Mutating a minibinder against a phage Pf1 integrase

The target is the Tyr recombinase domain of the putative integrase from Pseudomonas phage Pf1.

Target sequence: VELTFLSLDQVARLLEECKASTNNHTYPVALLCLATGARWEEAESLTRGAVHGGKVHYHRIKNRQSRSVPIPDELERLIFKVGMPGSGRLFMSCRAAFRCAYQRCGFQTPGQMTHILRHTFASHYMMGGGDILTLQRILGHSSITMTMRYAHLSPEHLASAMS

Starting binder sequence: SDSISRIVNRVGHDIYPDIIFFLTDDSPSSDKIEKEIEKLLKKLLKLADDVERLDPEEARRIRRIANRYRKAFKALKRRRRRRRRRR

Folding the sequences together gives this model.
Amino acid sequence: VELTFLSLDQVARLLEECKASTNNHTYPVALLCLATGARWEEAESLTRGAVHGGKVHYHRIKNRQSRSVPIPDELERLIFKVGMPGSGRLFMSCRAAFRCAYQRCGFQTPGQMTHILRHTFASHYMMGGGDILTLQRILGHSSITMTMRYAHLSPEHLASAMS
Amino acid sequence: SDSISRIVNRVGHDIYPDIIFFLTDDSPSSDKIEKEIEKLLKKLLKLADDVERLDPEEARRIRRIANRYRKAFKALKRRRRRRRRRR
């Protein structure tokens, strides 16, 4: 099965539409997914206490798995600026708003809309020379087999295919 | 070789989030981020030059990574300039 991911130009277009959303949480949640590889539900349900030490600490209730992913200082500042105050969730539900923003982009990518951001992160991580084992850890994959779908995007693999 | 791989992975890890933030922030701080991205790309290309004789395969890999980001970044800078003019 061929993976669908967004080019950096398409990411720019999508983030512009997310930023234009009347739901002001759409943009930071999409940013988190693109910057950390989070699933939509992980980023959307993020609590204020889960952001510390220059990292976002994701916990997947389904599997009781947890992982920590570094984030840029600018992203950390943004999510605290935009996020709801207090000790609870940072963001309101915004999946429908994201879906609308995605549709406005007019992309010809028929895959899962909310998973597209995670696939985009993982794809760019590998194309940028990232280590597959580190990617496995970032994505929270219990088996390397799950991560191997991105292996063909590495510079070594791409160079071989083009020769 | 290990330190080279670590540097390349770190730059890739740093460049992508900076590009994402650059795409969406029109403030003066985004001008600083633009300079940082250019600095990191220049560092990658210099690294490729430095390792060329020792490991030409790795040098080609590094250049491919740097050139991919540079091409994308140039296009994104044009997009950002058009956005600013429309406002």

All structures and binding effects described here are predicted by computation, not measured.

Q: Does D18K, in the binder's first helix, push predicted affinity up or down?

A: Up, and D18K enters the baseline. Neither Asp18 nor Lys18 keeps a lasting hold on the target, though binder Phe21 gains contact with target Leu78. The contacts leave the gain largely unexplained.

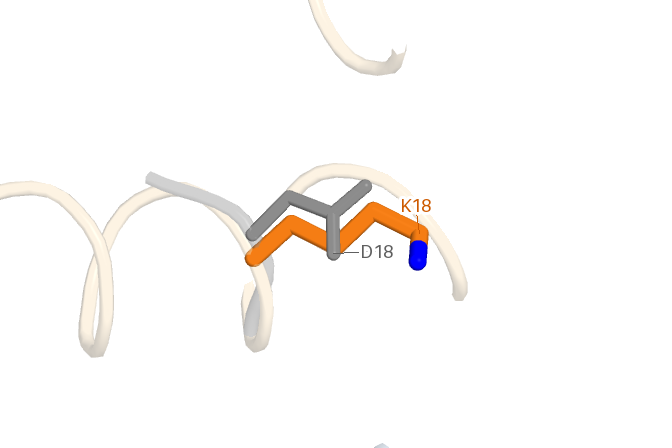
D18K has no target residue near enough to draw; close-ups show old side chains in gray, new ones in orange and target residues in blue. These views use one predicted model apiece and draw its polar contacts as dashes; the discussion ignores those that don't recur across predictions.

Q: If Y16V, I20M and R61Q were adopted together, would they be worth keeping?

A: No, predicted binding declines. In the baseline, binder Tyr16 lies against target Leu8, Phe121 and His124 and hydrogen-bonds to the Leu34 backbone. Binder Ile20 meets target Leu31, and binder Arg61 forms a salt bridge with target Glu156. The mutant cannot be placed reliably, so its contacts and each mutation's share are unknown.

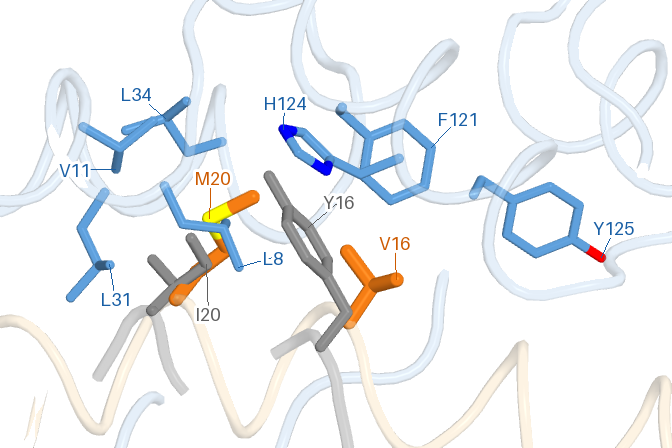
Y16V and I20M, with target Leu8, Leu31, Leu34, Phe121 and His124.

Q: Is P17V a predicted upgrade over the baseline?

A: Yes, a large one, and it is carried forward. Binder Val17 touches target Pro72 just as proline did, but binder His13, Tyr16 and Ile19 gain contacts with target Phe121, Leu34 and Leu8, respectively. Proline lacks a backbone NH, so replacing it may let the first helix settle more snugly.

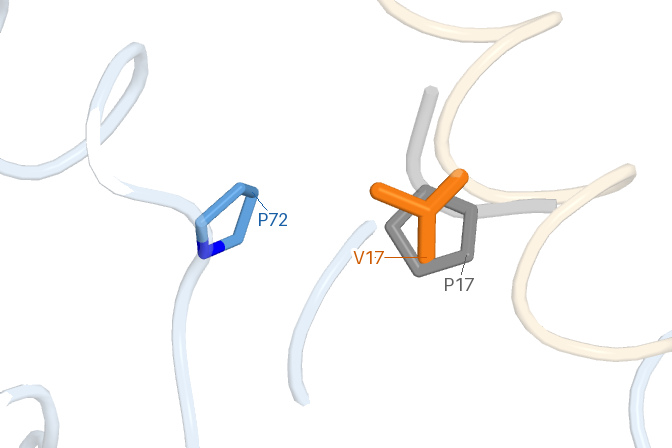
P17V beside target Pro72.

Q: Does the mutant with Y16M, I20Y and R79N outperform the baseline?

A: No, it is predicted to underperform. Binder Met16 keeps target Phe121 and His124 but loses Leu8 and Leu34. Binder Tyr20 adds a hydrogen bond to target His124, while binder Asn79 trades salt bridges with target Asp9 and Glu16 for a hydrogen bond to Asp9. The losses seem to outweigh the gains, though no mutation is isolated.

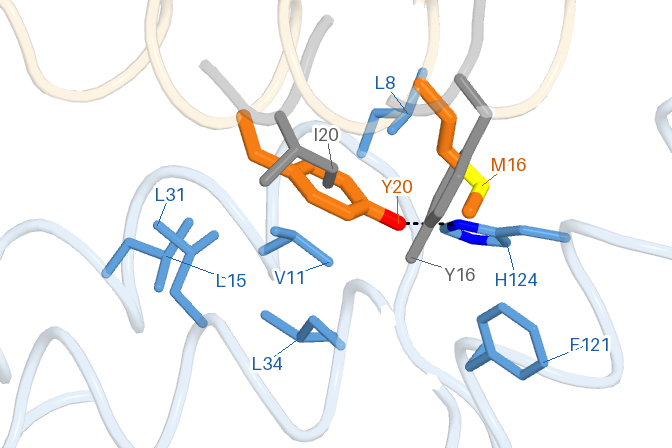
Y16M and I20Y among target Leu8, Leu31, Leu34, Phe121 and His124.

Q: Which way does L76T, in the third helix, move modelled affinity?

A: Down. Binder Leu76 rests against target Leu8 and Asp9, whereas the shorter, more polar threonine makes no lasting contact. Binder Ile19 also leaves target Leu8, suggesting that Leu76 helps hold a hydrophobic cluster together.

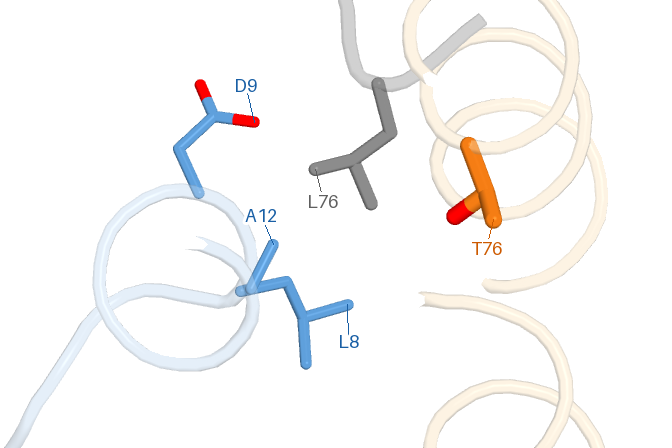
L76T near target Leu8, Asp9 and Ala12.

Q: Would D31A be worth keeping for binding purposes?

A: Not especially; predicted binding barely changes, and the baseline stays. Position 31, in the binder's second helix, does not engage the target as either residue.

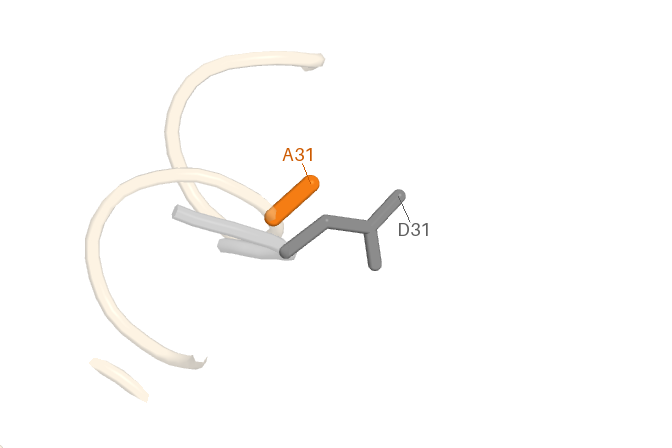
D31A, with no target residue close enough to show.

Q: Is R68H an upgrade in expected binding?

A: No, it's a downgrade. Binder His68 still meets target Met127, as arginine did, but the Tyr16 contact with target Leu34 and the Ile19 contact with target Leu8 disappear. A ring may fit here less easily than a flexible chain, disturbing how the binder sits.

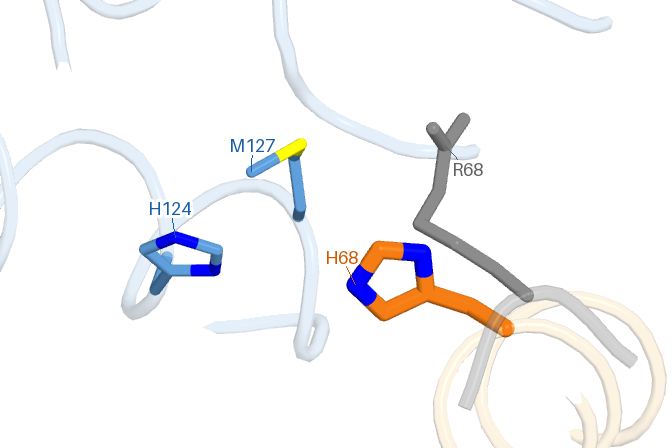
R68H beside target His124 and Met127.

Q: Does the H13V mutant outperform the baseline?

A: No, its predicted binding is far weaker. Binder His13 lies against the rings of target Phe121 and Tyr125, while valine reaches only Tyr125. Binder Tyr16, Ile19 and Phe21 lose contacts too, and a new salt bridge from binder Lys18 to target Glu74 does not compensate. The flat histidine ring probably anchors the helix against this aromatic patch.

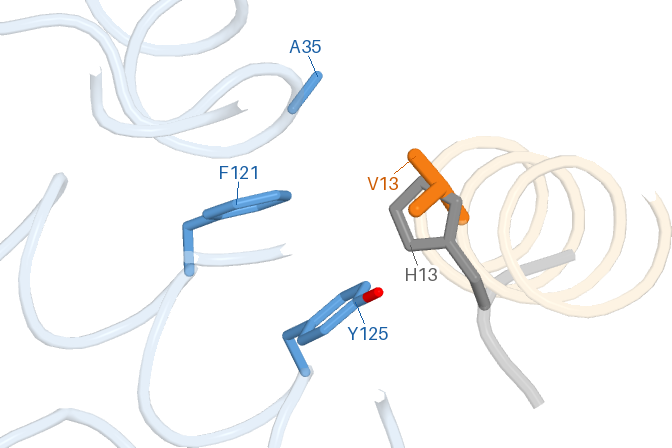
H13V with target Ala35, Phe121 and Tyr125.

Q: Do F21I, R79M and R83Q together raise or lower computed affinity?

A: They lower it. Binder Ile21 exchanges target Pro72 for Leu31. Uncharged Met79 and Gln83 give up the arginines' salt bridges, to target Asp9 and Glu16 for the former and Glu16 for the latter. Lost charge pairing is a plausible cause, but the effects cannot be separated.

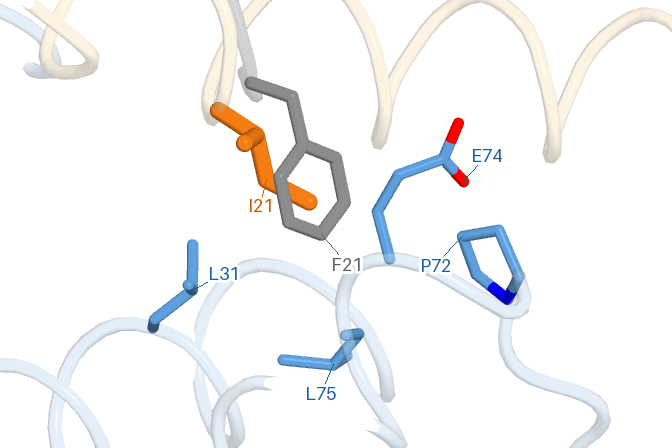
F21I among target Leu31, Pro72, Glu74 and Leu75.

Q: If N9S, P28L and V51I were adopted, would they be worth keeping?

A: Not especially; modelled binding hardly moves, so they are set aside. Binder Ser9 preserves asparagine's hydrogen bond to target Tyr125 and adds one to the target Asp131 backbone. Binder positions 28 and 51 stay clear of the target before and after.

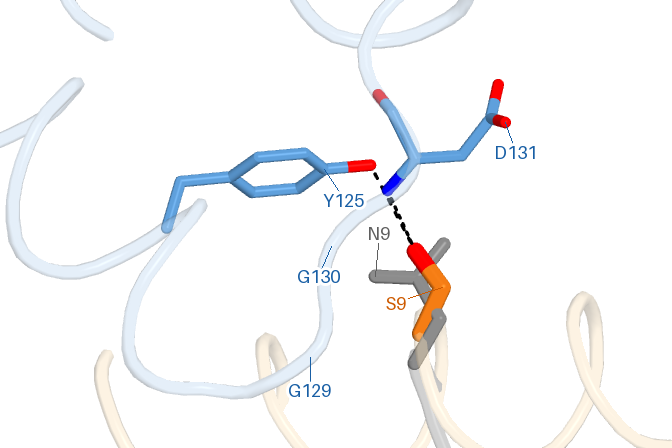
N9S near target Tyr125, Gly130 and Asp131.

Q: Is R79F an upgrade over the baseline?

A: No, it's a predicted downgrade. Binder Arg79 bridges to target Asp9 and Glu16 and lies along Ala12 and Arg13, while phenylalanine retains only Ala12. Together with the asparagine and methionine mutants, this suggests that the acidic pair wants a long, positive side chain.

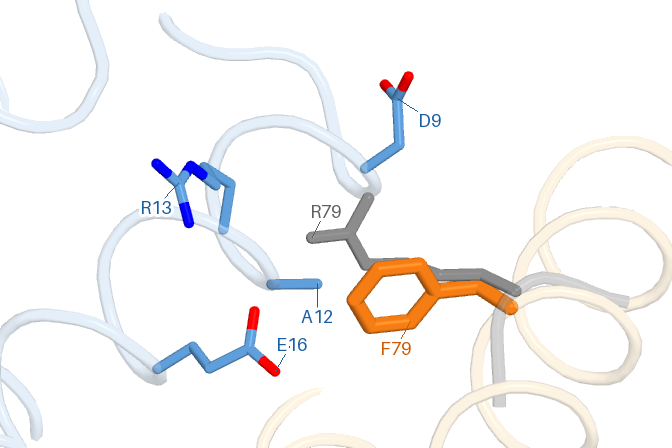
R79F facing target Asp9, Ala12, Arg13 and Glu16.

Q: Does the D26L mutant outperform the baseline?

A: No, they are predicted to perform alike, and the loop keeps Asp26. Leucine reaches target Leu78, where aspartate had no regular partner. However, binder Thr24 loses its hydrogen bond to target Tyr27 and binder Arg61 its salt bridge, so gains and losses may cancel.

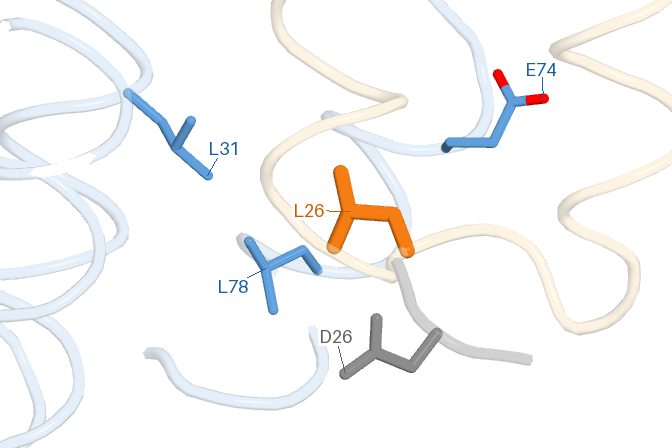
D26L, with the old binder overlaid on the new pose, near target Leu31, Glu74 and Leu78.

Q: Does I65A push predicted affinity up or down?

A: Sharply down. Binder Ile65 sits against target Gly128 and Pro155, but alanine only grazes Gly128 and Gly129, and binder Arg61 also slips off Pro155. Glycine offers no side chain, so the binder probably has to supply the bulk that fills this space.

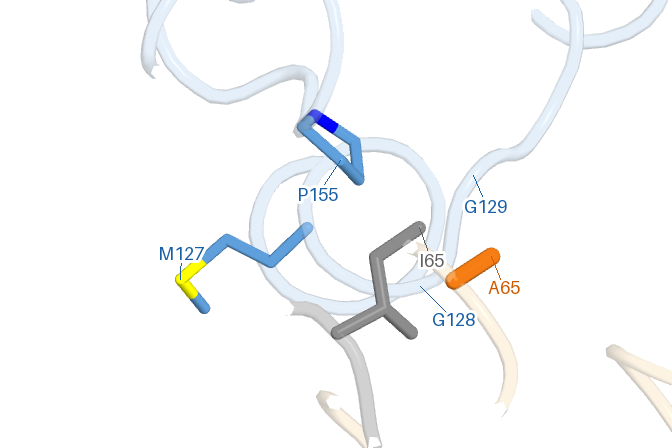
I65A with target Met127, Gly128, Gly129 and Pro155.

Q: If R68Y were adopted, would it be worth keeping?

A: No, expected binding declines. Binder Tyr68 keeps target Met127 and adds a hydrogen bond to His124, yet binder His13, Tyr16 and Ile19 each lose a contact. As with histidine, a ring here appears to unsettle the first helix.

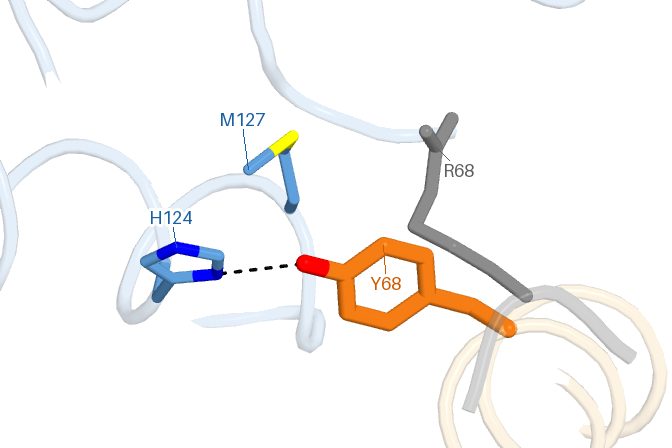
R68Y beside target His124 and Met127.

Q: Is E57D an upgrade for binding?

A: No, it's a sideways move in the prediction and is not adopted. This third-helix side chain shortens but keeps its charge, and neither version engages the target consistently.

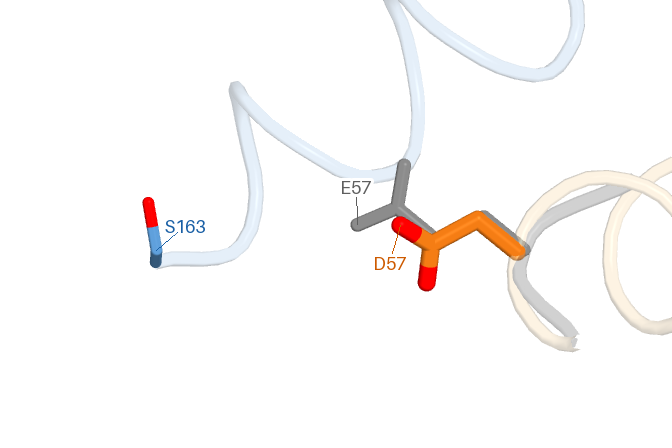
E57D near target Ser163.

Q: Does the R83Y mutant outperform the baseline?

A: No, their computed binding is similar, and Arg83 stays. Tyrosine rests against target Glu16 in place of the salt bridge. Binder Arg83 therefore seems less important than Arg79.

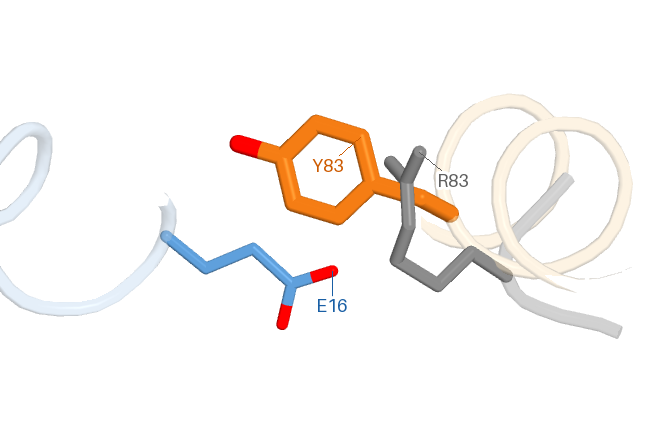
R83Y beside target Glu16.

Q: Taken together, do N9S, R61V and A75V push predicted affinity up or down?

A: Up, and all three join the baseline. Binder Ser9 keeps the hydrogen bond to target Tyr125 but leaves Gly130. Binder Val61 stays against target Pro155 and Glu156 without the salt bridge, and binder Val75 brushes target Asp9, which alanine did not. N9S appeared earlier in a neutral mutant, but no single mutation can be credited, and the contacts do not clearly explain the gain.

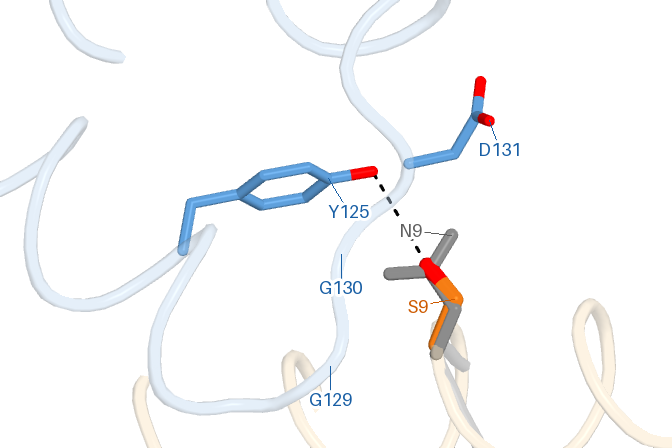
N9S with target Tyr125, Gly129, Gly130 and Asp131.

The best design overall carries N9S, P17V, D18K, R61V and A75V. It is predicted to bind far better than the starting binder, with a confidently modelled interface.

Final binder sequence: SDSISRIVSRVGHDIYVKIIFFLTDDSPSSDKIEKEIEKLLKKLLKLADDVERLDPEEARVIRRIANRYRKAFKVLKRRRRRRRRRR

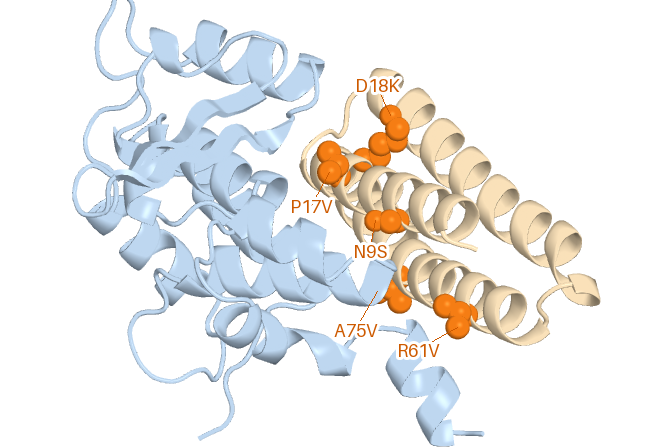
The final complex, with the target in pale blue, the binder in pale orange and side chains that differ from the start as orange spheres.

In the binder's first helix, the predictions favor histidine at 13 against target Phe121 and Tyr125, and valine over proline at 17. Tyr16 spans target Leu8, Leu34, Phe121 and His124, and Phe21 covers target Pro72 and Leu75. Both look worth preserving, though they were changed only alongside other residues. At 9, serine or asparagine supplies the hydrogen bond to target Tyr125.

In the third helix, the predictions favor bulky aliphatic side chains at 65, against target Gly128 and Pro155, and at 76, against target Leu8. They also favor arginine at 68, beside target Met127, and at 79, between target Asp9 and Glu16. The salt bridges from binder positions 61 and 83 appear dispensable. They argue against shrinking binder residues 13, 65 or 76, placing a ring at 68, or removing the charge at 79.